# Fitting a nanobody to a basic patch on an SCP domain-containing protein

A surface crowded with arginine and lysine poses a chemical problem. These side chains are long, flexible and well hydrated, so a binder must replace the water it displaces from their charged tips while accommodating their hydrocarbon stems. Here a nanobody faces such a site, spread over the helices and loops of an SCP domain-containing protein. All structures and binding effects below come from computation and still need testing in the laboratory.

Target sequence: MRQQNRCGTHSTLSLGECSLRFPRSGLAAILQSRNPSSFSRLSLLAKGHIPRRDGKLLPTASNMLAVTYDCTLEEGALQWAGQCPTACSPQNTRPGVGENCYSFRATRFTFDTAAKKSVTEWWKVIRSVNYFANTVVFRPFHDGERISSFTQMGWATSNKIGCSIVRCTRSNRYVGVCRYSPRGNIVNNKVYQVGPVCTACPSGTTCSIDGLCY

Starting nanobody: QVQLVESGGGLVQAGGSLRLSCAASGRTYEIDYMGWFRQAPGKEREIVGAIDVDEGTTYYADSVRGRVTISRDYAQNTVYLQMNSLKPEDTAVYYCAAIVDDGVPSVSSPEGYDYWGQGTQVTVSS

Backbone model:
């Protein structure tokens, strides 16, 4: 139904393995507003307002970039999600591109609520762990674990995102995929630089009221 | 197991302001949404507003148009309802509620909320 940006969409197609619907509209609304400075999850993270399982807040980010929506990343996400996979695509098939994926039963969900469910499930992992007390570094023991979905979302230098939601009819599941560029989750690299908000914004960017470099 | 405790209710004159608080305890890391509801005598419980704990974004019912604000103290697991320009029809018991791991993400429906506080009375005199 929704065709709110410059990216092309597909109508509901067939009764086969997958049903393609306006995937990026729902995800775009959830992941970023039409104003990049209002990307609320990243703003809260940058401002040090994200609690861990123990209730302690993550440190503030000095270099968190705002994200913009990217239609090339969306097409890649659609191509993978359309295969109705059970896992993310192999990294070597998407050099330099990060990916989150989530699959769940489609009962009682629309495309828009499935998009919100996917984003929530990727982000909420931080509420279940006590990682990242003083520095926020992606370690080998994070790689391939559930926390990696949160660290990719909060990766300070990943400033482009594109997503797709596919309804897989045979299995009665939604598959949500988001792709990020430049990729995060680089082992032994910082998820973000700890420090006062925006004090390390990259050259050519300015700080928004949301605490993001744009 | 989540416990919610409201406070801040009381008697206020029309046109006045009041701030309600909801302190959450227990397994608060499971909460996806916090909501405020109200119930006037003889009426059904209705949404006032809700907040997404991950995004901090808020929803408000049309009936409170621009008169209420939901905010959080992130360190204290406390959600506030600031109510301004109060009217006698705002008189009700106000409830804090929480959604955990919701399979049907509707923040306006009471049936979607898993935990409820005991309520705090707000009375607006004319």
């Amino acid at each position: 139904m929704r065709q709110q940006n410059r990216c092309g969409t597909h109508s509901t197609l067939s009764l086969g393995e997958c049903s393609l619907r306006f995937p990026r509209s729902g995800l775009a609304a959830i992941l970023q507003s039409r104003n990049p400075s209002s990307f609320s999850r990243l703003s809260l993270l940058a401002k040090g307002h994200i609690p861990r399982r123990d209730g302690k807040l993550l440190p503030t980010a000095s270099n968190m970039l705002a994200v913009t929506y990217d239609c090339t990343l969306e097409e890649g996400a659609l191509q993978w999600a359309g295969q109705c996979p059970t896992a993310c695509s192999p990294q070597n098939t998407r050099p330099g591109v990060g990916e989150n994926c989530y699959s769940f039963r489609a009962t009682r969900f629309t495309f828009d609520t499935a998009a919100k469910k996917s984003v929530t499930e990727w982000w909420k992992v931080i509420r279940s762990v006590n990682y990242f007390a003083n520095t926020v570094v992606f370690r080998p023991f994070h790689d391939g674990e559930r926390i990696s979905s949160f660290t990719q979302m909060g990766w300070a230098t990943s400033n482009k995102i594109g997503c797709s939601i596919v309804r897989c009819t045979r299995s009665n599941r939604y598959v949500g995929v988001c792709r990020y560029s430049p990729r995060g989750n680089i082992v032994n690299n910082k998820v973000y630089q700890v420090g006062p908000v925006c004090t390390a914004c990259p050259s050519g960017t300015t700080c928004s009221i949301d605490g993001l470099c744009y | 197991q989540v416990q919610l405790v409201e406070s801040g209710g009381g008697l206020v004159q029309a046109g006045g302001s009041l701030r309600l608080s909801c302190a959450a305890s227990g397994r608060t890391y499971e909460i996806d949404y916090m909501g405020w509801f109200r119930q006037a005598p003889g009426k059904e419980r209705e949404i006032v507003g809700a907040i997404d704990v991950d995004e901090g974004t808020t929803y408000y019912a049309d009936s409170v148009r621009g008169r209420v604000t939901i905010s959080r103290d992130y360190a204290q697991n406390t959600v506030y309802l600031q109510m301004n320009s109060l009217k006698p029809e705002d008189t009700a018991v106000y409830y804090c509620a929480a959604i955990v791991d919701d399979g049907v993400p509707s923040v306006s429906s009471p049936e979607g909320y898993d935990y409820w506080g005991q309520g705090t009375q707000v009375t607006v005199s004319s």

Residues are numbered sequentially along each chain, without an antibody numbering scheme.

In the nanobody's CDR1, Tyr29 and Ile31 engage target Arg127, while Asp32 pairs with target Lys124 and Arg127. In CDR2, Asp52, Asp54 and Glu55 form salt bridges with target Lys116, Arg127 and Arg41, respectively. Each round is compared with the baseline, the best design so far, beginning with this one. All substitutions are in the nanobody.

## Round 1: Asp32→Thr, Asp101→Ser, Pro105→Asn

With Asp32→Thr, Asp101→Ser and Pro105→Asn, the design ranks far worse and cannot be placed reliably. Threonine lacks the charge that Asp32 offers target Lys124 and Arg127. In CDR3, Pro105 originally rests against target Thr113, while Asp101 has no consistent partner. Lost charge is a plausible cause, but no substitution is isolated.

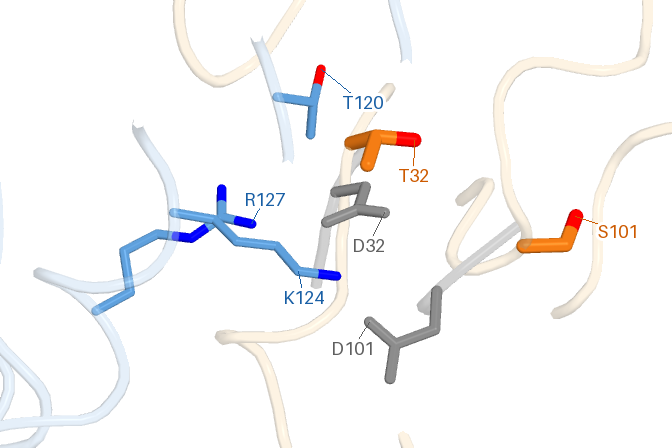
Asp32→Thr and Asp101→Ser, with old side chains gray, new ones orange, and target Thr120, Lys124 and Arg127 blue. Only one of the repeated predictions is pictured each time, with dashes for its possible hydrogen bonds; the discussion ignores those that don't recur across predictions.

## Round 2: Tyr33→Trp, Gly56→Arg, Pro105→Arg

Combining Tyr33→Trp, Gly56→Arg and Pro105→Arg sharply decreases predicted affinity. In the baseline, Tyr33 in CDR1 grazes target Lys116, and Gly56 in CDR2 grazes target Leu44. The variant yields no trustworthy complex, perhaps because the basic surface repels the added arginines.

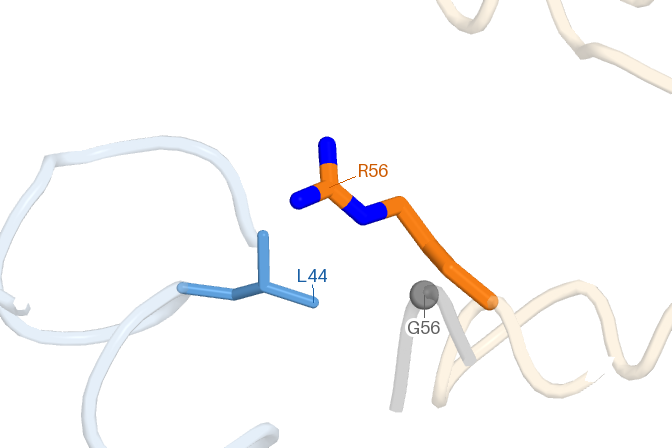
Gly56→Arg with target Leu44.

## Round 3: Tyr33→Gln, Glu55→Leu, Gly103→Leu

The variant carrying Tyr33→Gln, Glu55→Leu and Gly103→Leu is predicted to bind more weakly. Leu55 still lies against target Arg41 but cannot keep the salt bridge, although nanobody Asp54 gains one there. Gln33 has no lasting contact, and Leu103 in CDR3 only brushes the target. Nanobody Tyr29 also loses its hydrogen bond to target Arg53, so several causes are possible.

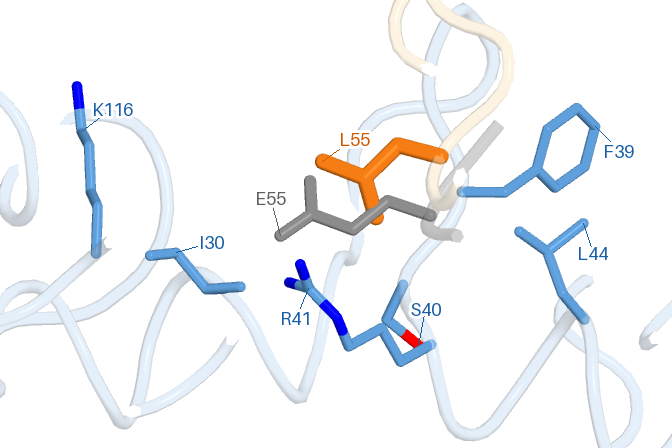
Glu55→Leu with target residues including Arg41, Leu44 and Lys116.

## Round 4: Val104→Gly

Val104→Gly in CDR3 increases predicted affinity. Valine rests against target Arg108, whereas glycine only skims it and neighbouring Phe109. However, nanobody Asp101 gains a salt bridge to target Lys117, despite also approaching the target's acidic Glu121. Glycine may let the loop settle differently. This design becomes the baseline.

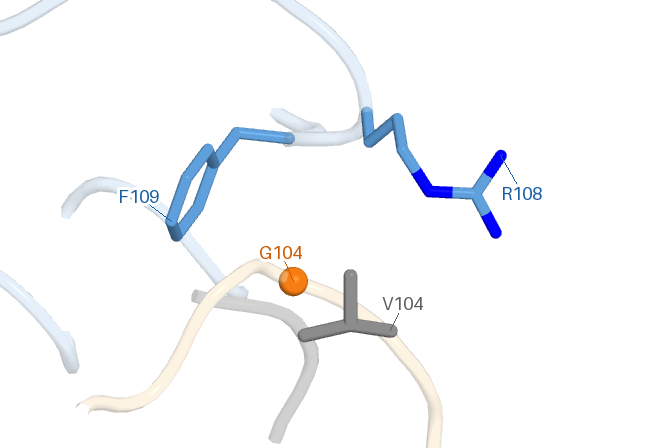
Val104→Gly with target Arg108 and Phe109.

## Round 5: Thr57→Ser

Thr57→Ser in CDR2 leaves the ranking about the same. A faint contact with target Ser38 disappears, suggesting that threonine's methyl group contributes little. The baseline keeps Thr57.

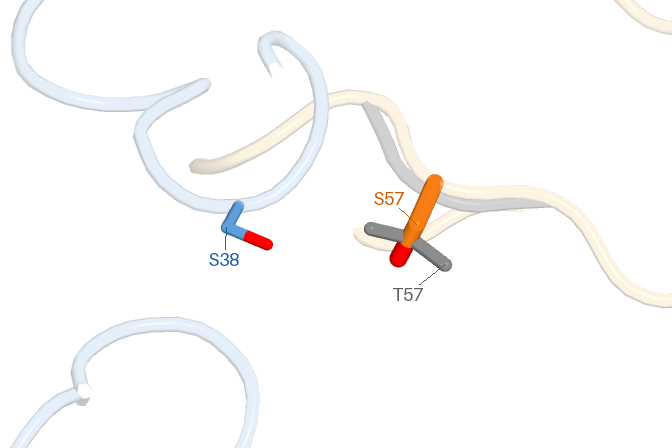
Thr57→Ser with target Ser38.

## Round 6: Tyr29→Phe, Ile31→Asn, Asp32→Tyr

After Tyr29→Phe, Ile31→Asn and Asp32→Tyr, the nanobody is predicted to bind far worse. All the original residues engage target Arg127, Ile31 through a backbone hydrogen bond. Removing Tyr29's hydroxyl and Asp32's charge may dismantle this CDR1 network, though the resulting structure is too uncertain to tell.

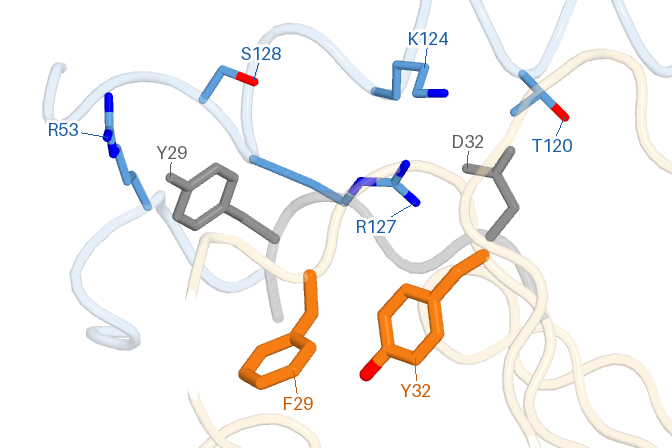
Tyr29→Phe and Asp32→Tyr laid onto the earlier design's pose, with target Arg53, Lys124 and Arg127.

## Round 7: Asp101→Thr

Asp101→Thr causes a large decrease in predicted affinity, leaving no dependable binding arrangement. Neutral threonine should ease repulsion from target Glu121, but it cannot form the salt bridge to target Lys117. The attraction apparently matters more.

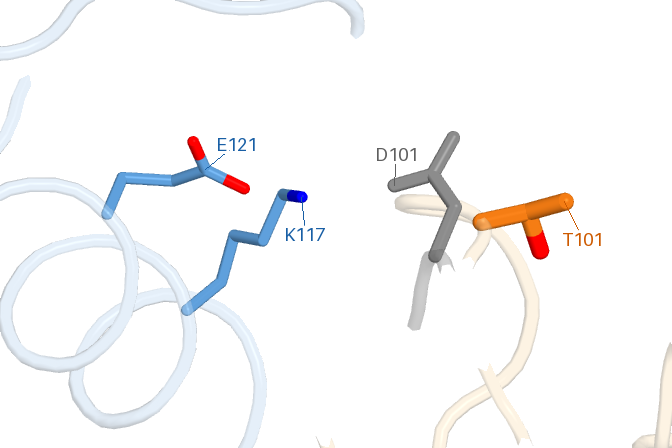
Asp101→Thr with target Lys117 and Glu121.

## Round 8: Gly56→Gln, Thr57→Gln, Asp102→Glu

Together, Gly56→Gln, Thr57→Gln and Asp102→Glu rank worse. Gln56 only grazes target Leu44, and Gln57 finds no steady partner. In CDR3, Asp102's backbone hydrogen bond to target Lys117 gives way to Glu102 leaning on target Lys116. Contacts can thus shift even when charge is conserved, although the glutamines may share responsibility.

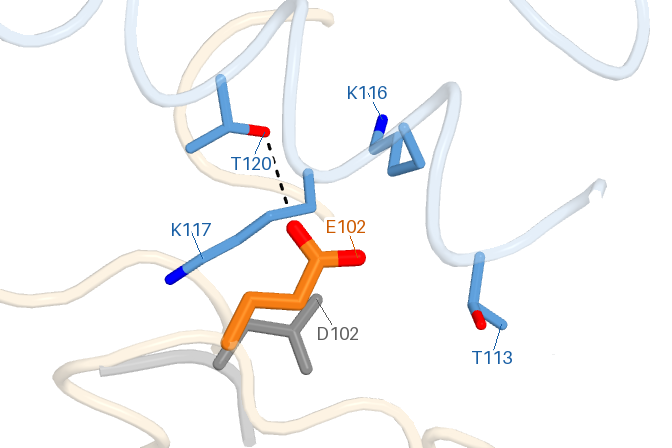
Asp102→Glu with target Thr113, Lys116, Lys117 and Thr120.

## Round 9: Tyr29→Phe

With Tyr29→Phe alone, the design is predicted to bind much more weakly. Tyrosine lies against target Arg53 and Arg127 and hydrogen-bonds to Arg53. Phenylalanine retains the ring, so the missing hydroxyl is the likely cause, though the variant's placement is uncertain.

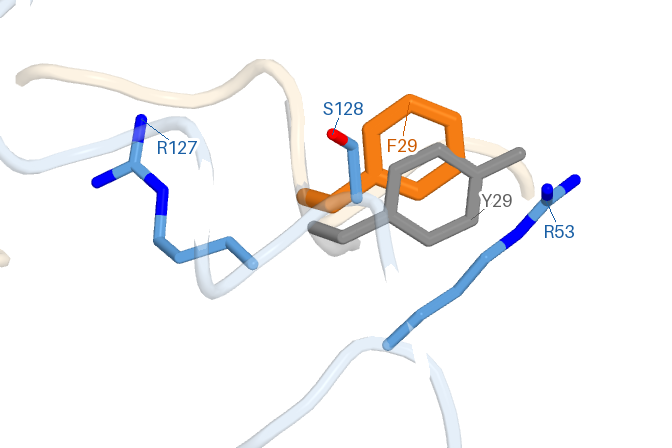
Tyr29→Phe with target Arg53, Arg127 and Ser128.

## Round 10: Tyr33→Gln

Predicted affinity is essentially unchanged by Tyr33→Gln. The light contact with target Lys116 goes, as does a salt bridge that the baseline's Glu55 makes to that lysine. This tolerance suggests that the other substitutions drive the loss in round 3. Tyr33 stays.

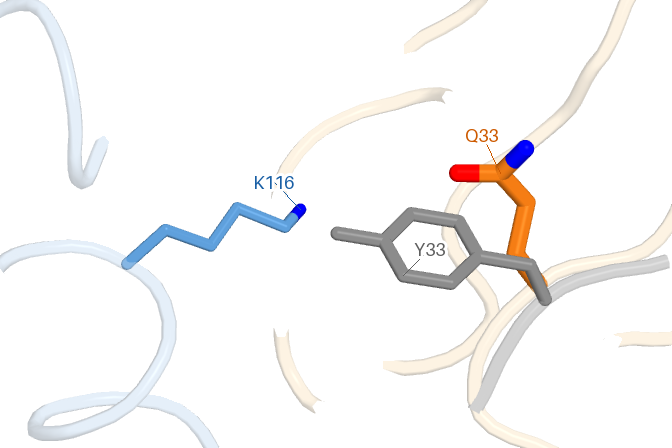
Tyr33→Gln with target Lys116.

## Round 11: Thr57→Asn

Thr57→Asn ranks far worse. Like threonine, asparagine brushes target Ser38, and it adds a glancing contact with target Ser33. These contacts do not explain so large a drop.

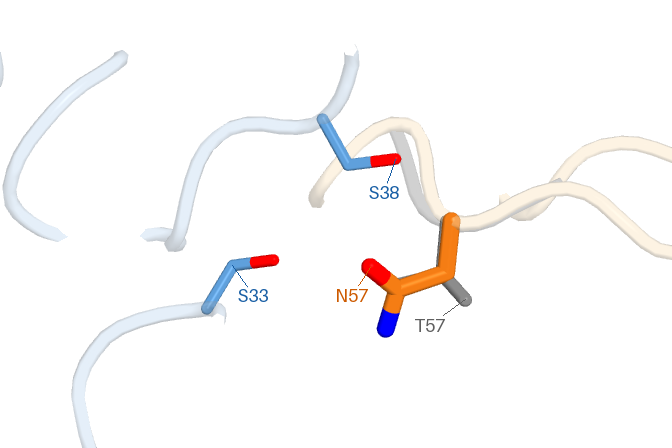
Thr57→Asn with target Ser33 and Ser38.

## Round 12: Tyr29→Gly

Tyr29→Gly greatly decreases predicted affinity. The backbone hydrogen bond to target Arg127 survives, but the ring's packing and the hydrogen bond to target Arg53 vanish. Nanobody Asp102 also loses its backbone bond to target Lys117. Backbone contact alone appears insufficient at position 29.

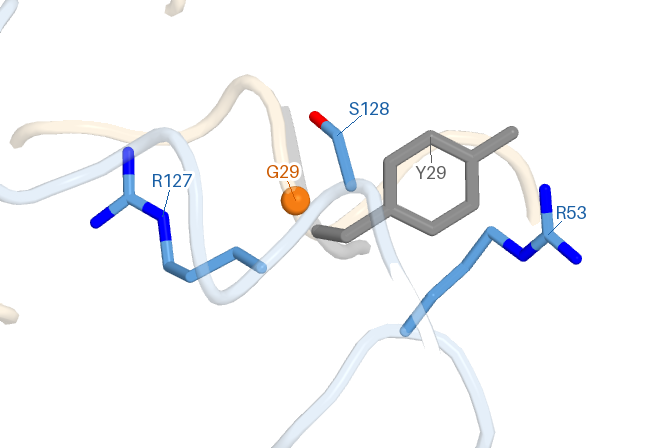
Tyr29→Gly with target Arg53, Arg127 and Ser128.

## Round 13: Tyr29→Asp

The Tyr29→Asp variant is predicted to bind far worse and has no reliable modelled position. An acid might seem suited to target Arg53 and Arg127, but short aspartate probably cannot replace tyrosine's broad ring and far-reaching hydroxyl.

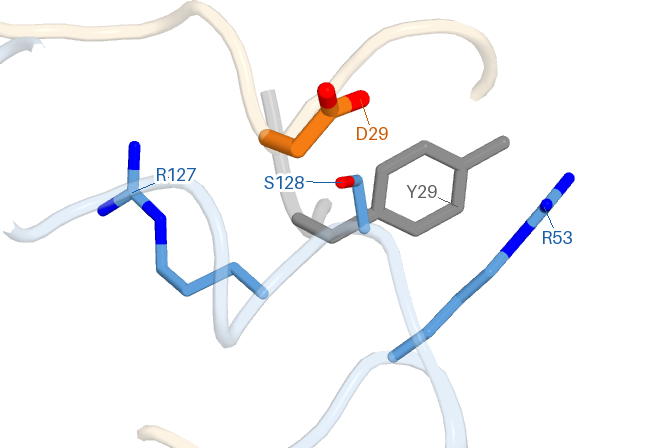
Tyr29→Asp with target Arg53, Arg127 and Ser128.

## Round 14: Gly56→Leu

On its own, Gly56→Leu ranks far worse. Glycine lightly touches target Phe39 and Leu44, while the variant gives no complex certain enough to interpret. The loop, with its present sequence, may struggle to accommodate leucine.

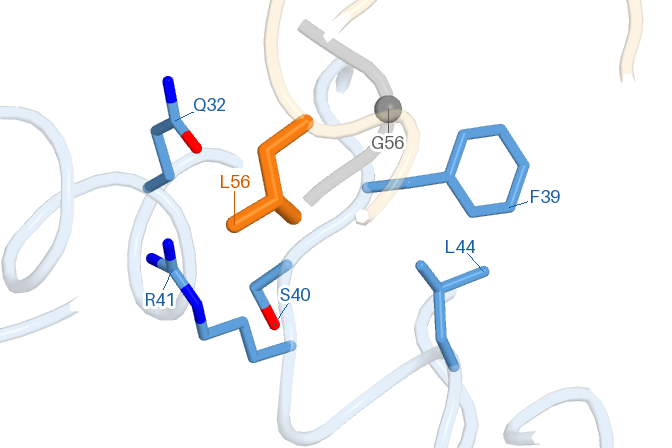
Gly56→Leu with target residues including Phe39, Arg41 and Leu44.

## Round 15: Gly56→Gln, Thr57→Gln, Asp101→Phe

With Gly56→Gln, Thr57→Gln and Asp101→Phe, predicted affinity decreases steeply. Gln57 gains a hydrogen bond to target Ser38, and Gln56 makes only slight contacts. Target Lys117 loses its salt bridge to nanobody Asp101 and its backbone bond with Asp102, and Phe101 merely grazes it. Nanobody Glu55 also loses its pairing with target Lys116. The result fits round 7, without isolating position 101.

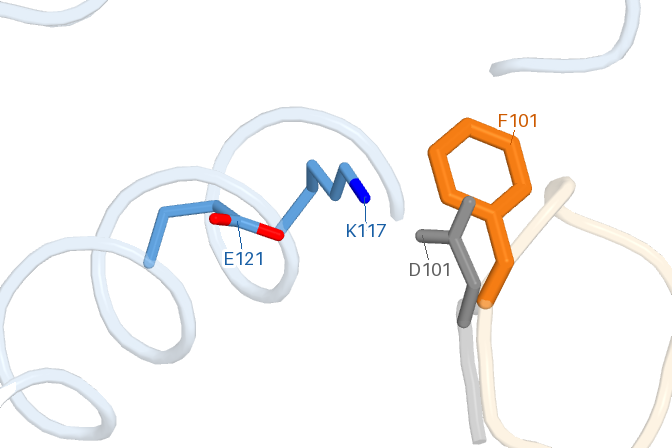
Asp101→Phe with target Lys117 and Glu121.

## Round 16: Pro105→Asp

With Pro105→Asp, the nanobody is predicted to bind more tightly. The baseline's proline hardly reaches target Arg108, whereas aspartate settles against it and forms a salt bridge. Giving this arginine a charged partner probably explains the gain. Asp105 joins Gly104 in the baseline.

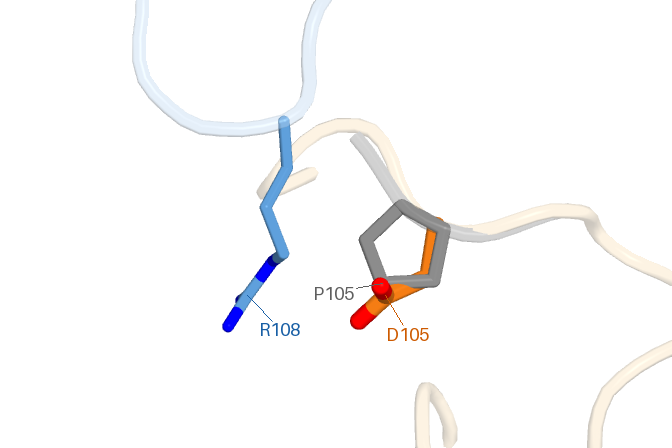
Pro105→Asp with target Arg108.

## Round 17: Val53→Ile, Glu55→Asp, Gly56→Leu

The CDR2 combination Val53→Ile, Glu55→Asp and Gly56→Leu is predicted to bind better and becomes the baseline. Ile53 loses valine's faint contact with target Arg127, while Asp55 preserves the salt bridges to target Arg41 and Lys116. Leu56 now nestles against target Leu44, and framework Ala75 meets target Leu57.

Leu56 alone ranks far worse in round 14, so its surroundings seem to matter. The shorter Asp55 may help it fit, but Ile53 or the inherited Asp105 could also contribute.

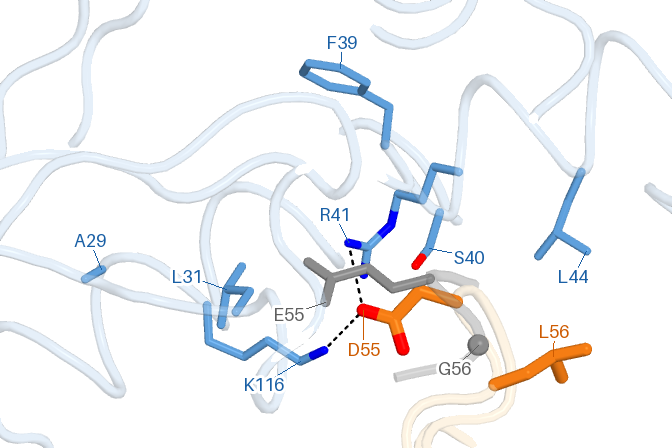
Glu55→Asp and Gly56→Leu with target residues including Arg41, Leu44 and Lys116.

## What this target wants from a binder

The best design comes from round 17 and ranks far better than the start, with a confidently modelled interface. It carries Val53→Ile, Glu55→Asp, Gly56→Leu, Val104→Gly and Pro105→Asp.

Final nanobody: QVQLVESGGGLVQAGGSLRLSCAASGRTYEIDYMGWFRQAPGKEREIVGAIDIDDLTTYYADSVRGRVTISRDYAQNTVYLQMNSLKPEDTAVYYCAAIVDDGGDSVSSPEGYDYWGQGTQVTVSS

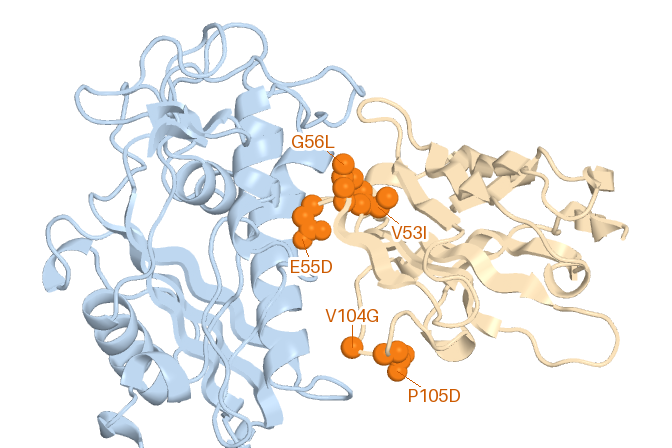
The whole final complex, with the target pale blue, the nanobody pale orange and side chains that differ from the start as orange spheres.

The predictions favor acids placed to meet particular basic residues. Nanobody Asp32 pairs with target Lys124 and Arg127, Asp54 with target Arg127, and Asp52 and Asp55 with target Arg41 and Lys116. In CDR3, Asp101 meets target Lys117 and Asp105 meets target Arg108, while Asp102 adds a backbone hydrogen bond and Gly104 may supply flexibility.

They also favor tyrosine at nanobody position 29, apparently for both its ring and its hydroxyl, and nonpolar contacts from Leu56, Tyr74 and Ala75 around target Leu44, His49 and Leu57. Nanobody position 33 tolerates glutamine, and position 57 accepts threonine or serine.

The predictions discourage replacing Tyr29, even with an acid, neutralizing the paired acids, or putting asparagine at nanobody position 57. Added arginines look unfavorable, though they appear only in combination. Leucine at position 56 is favored only in the company of the other final substitutions.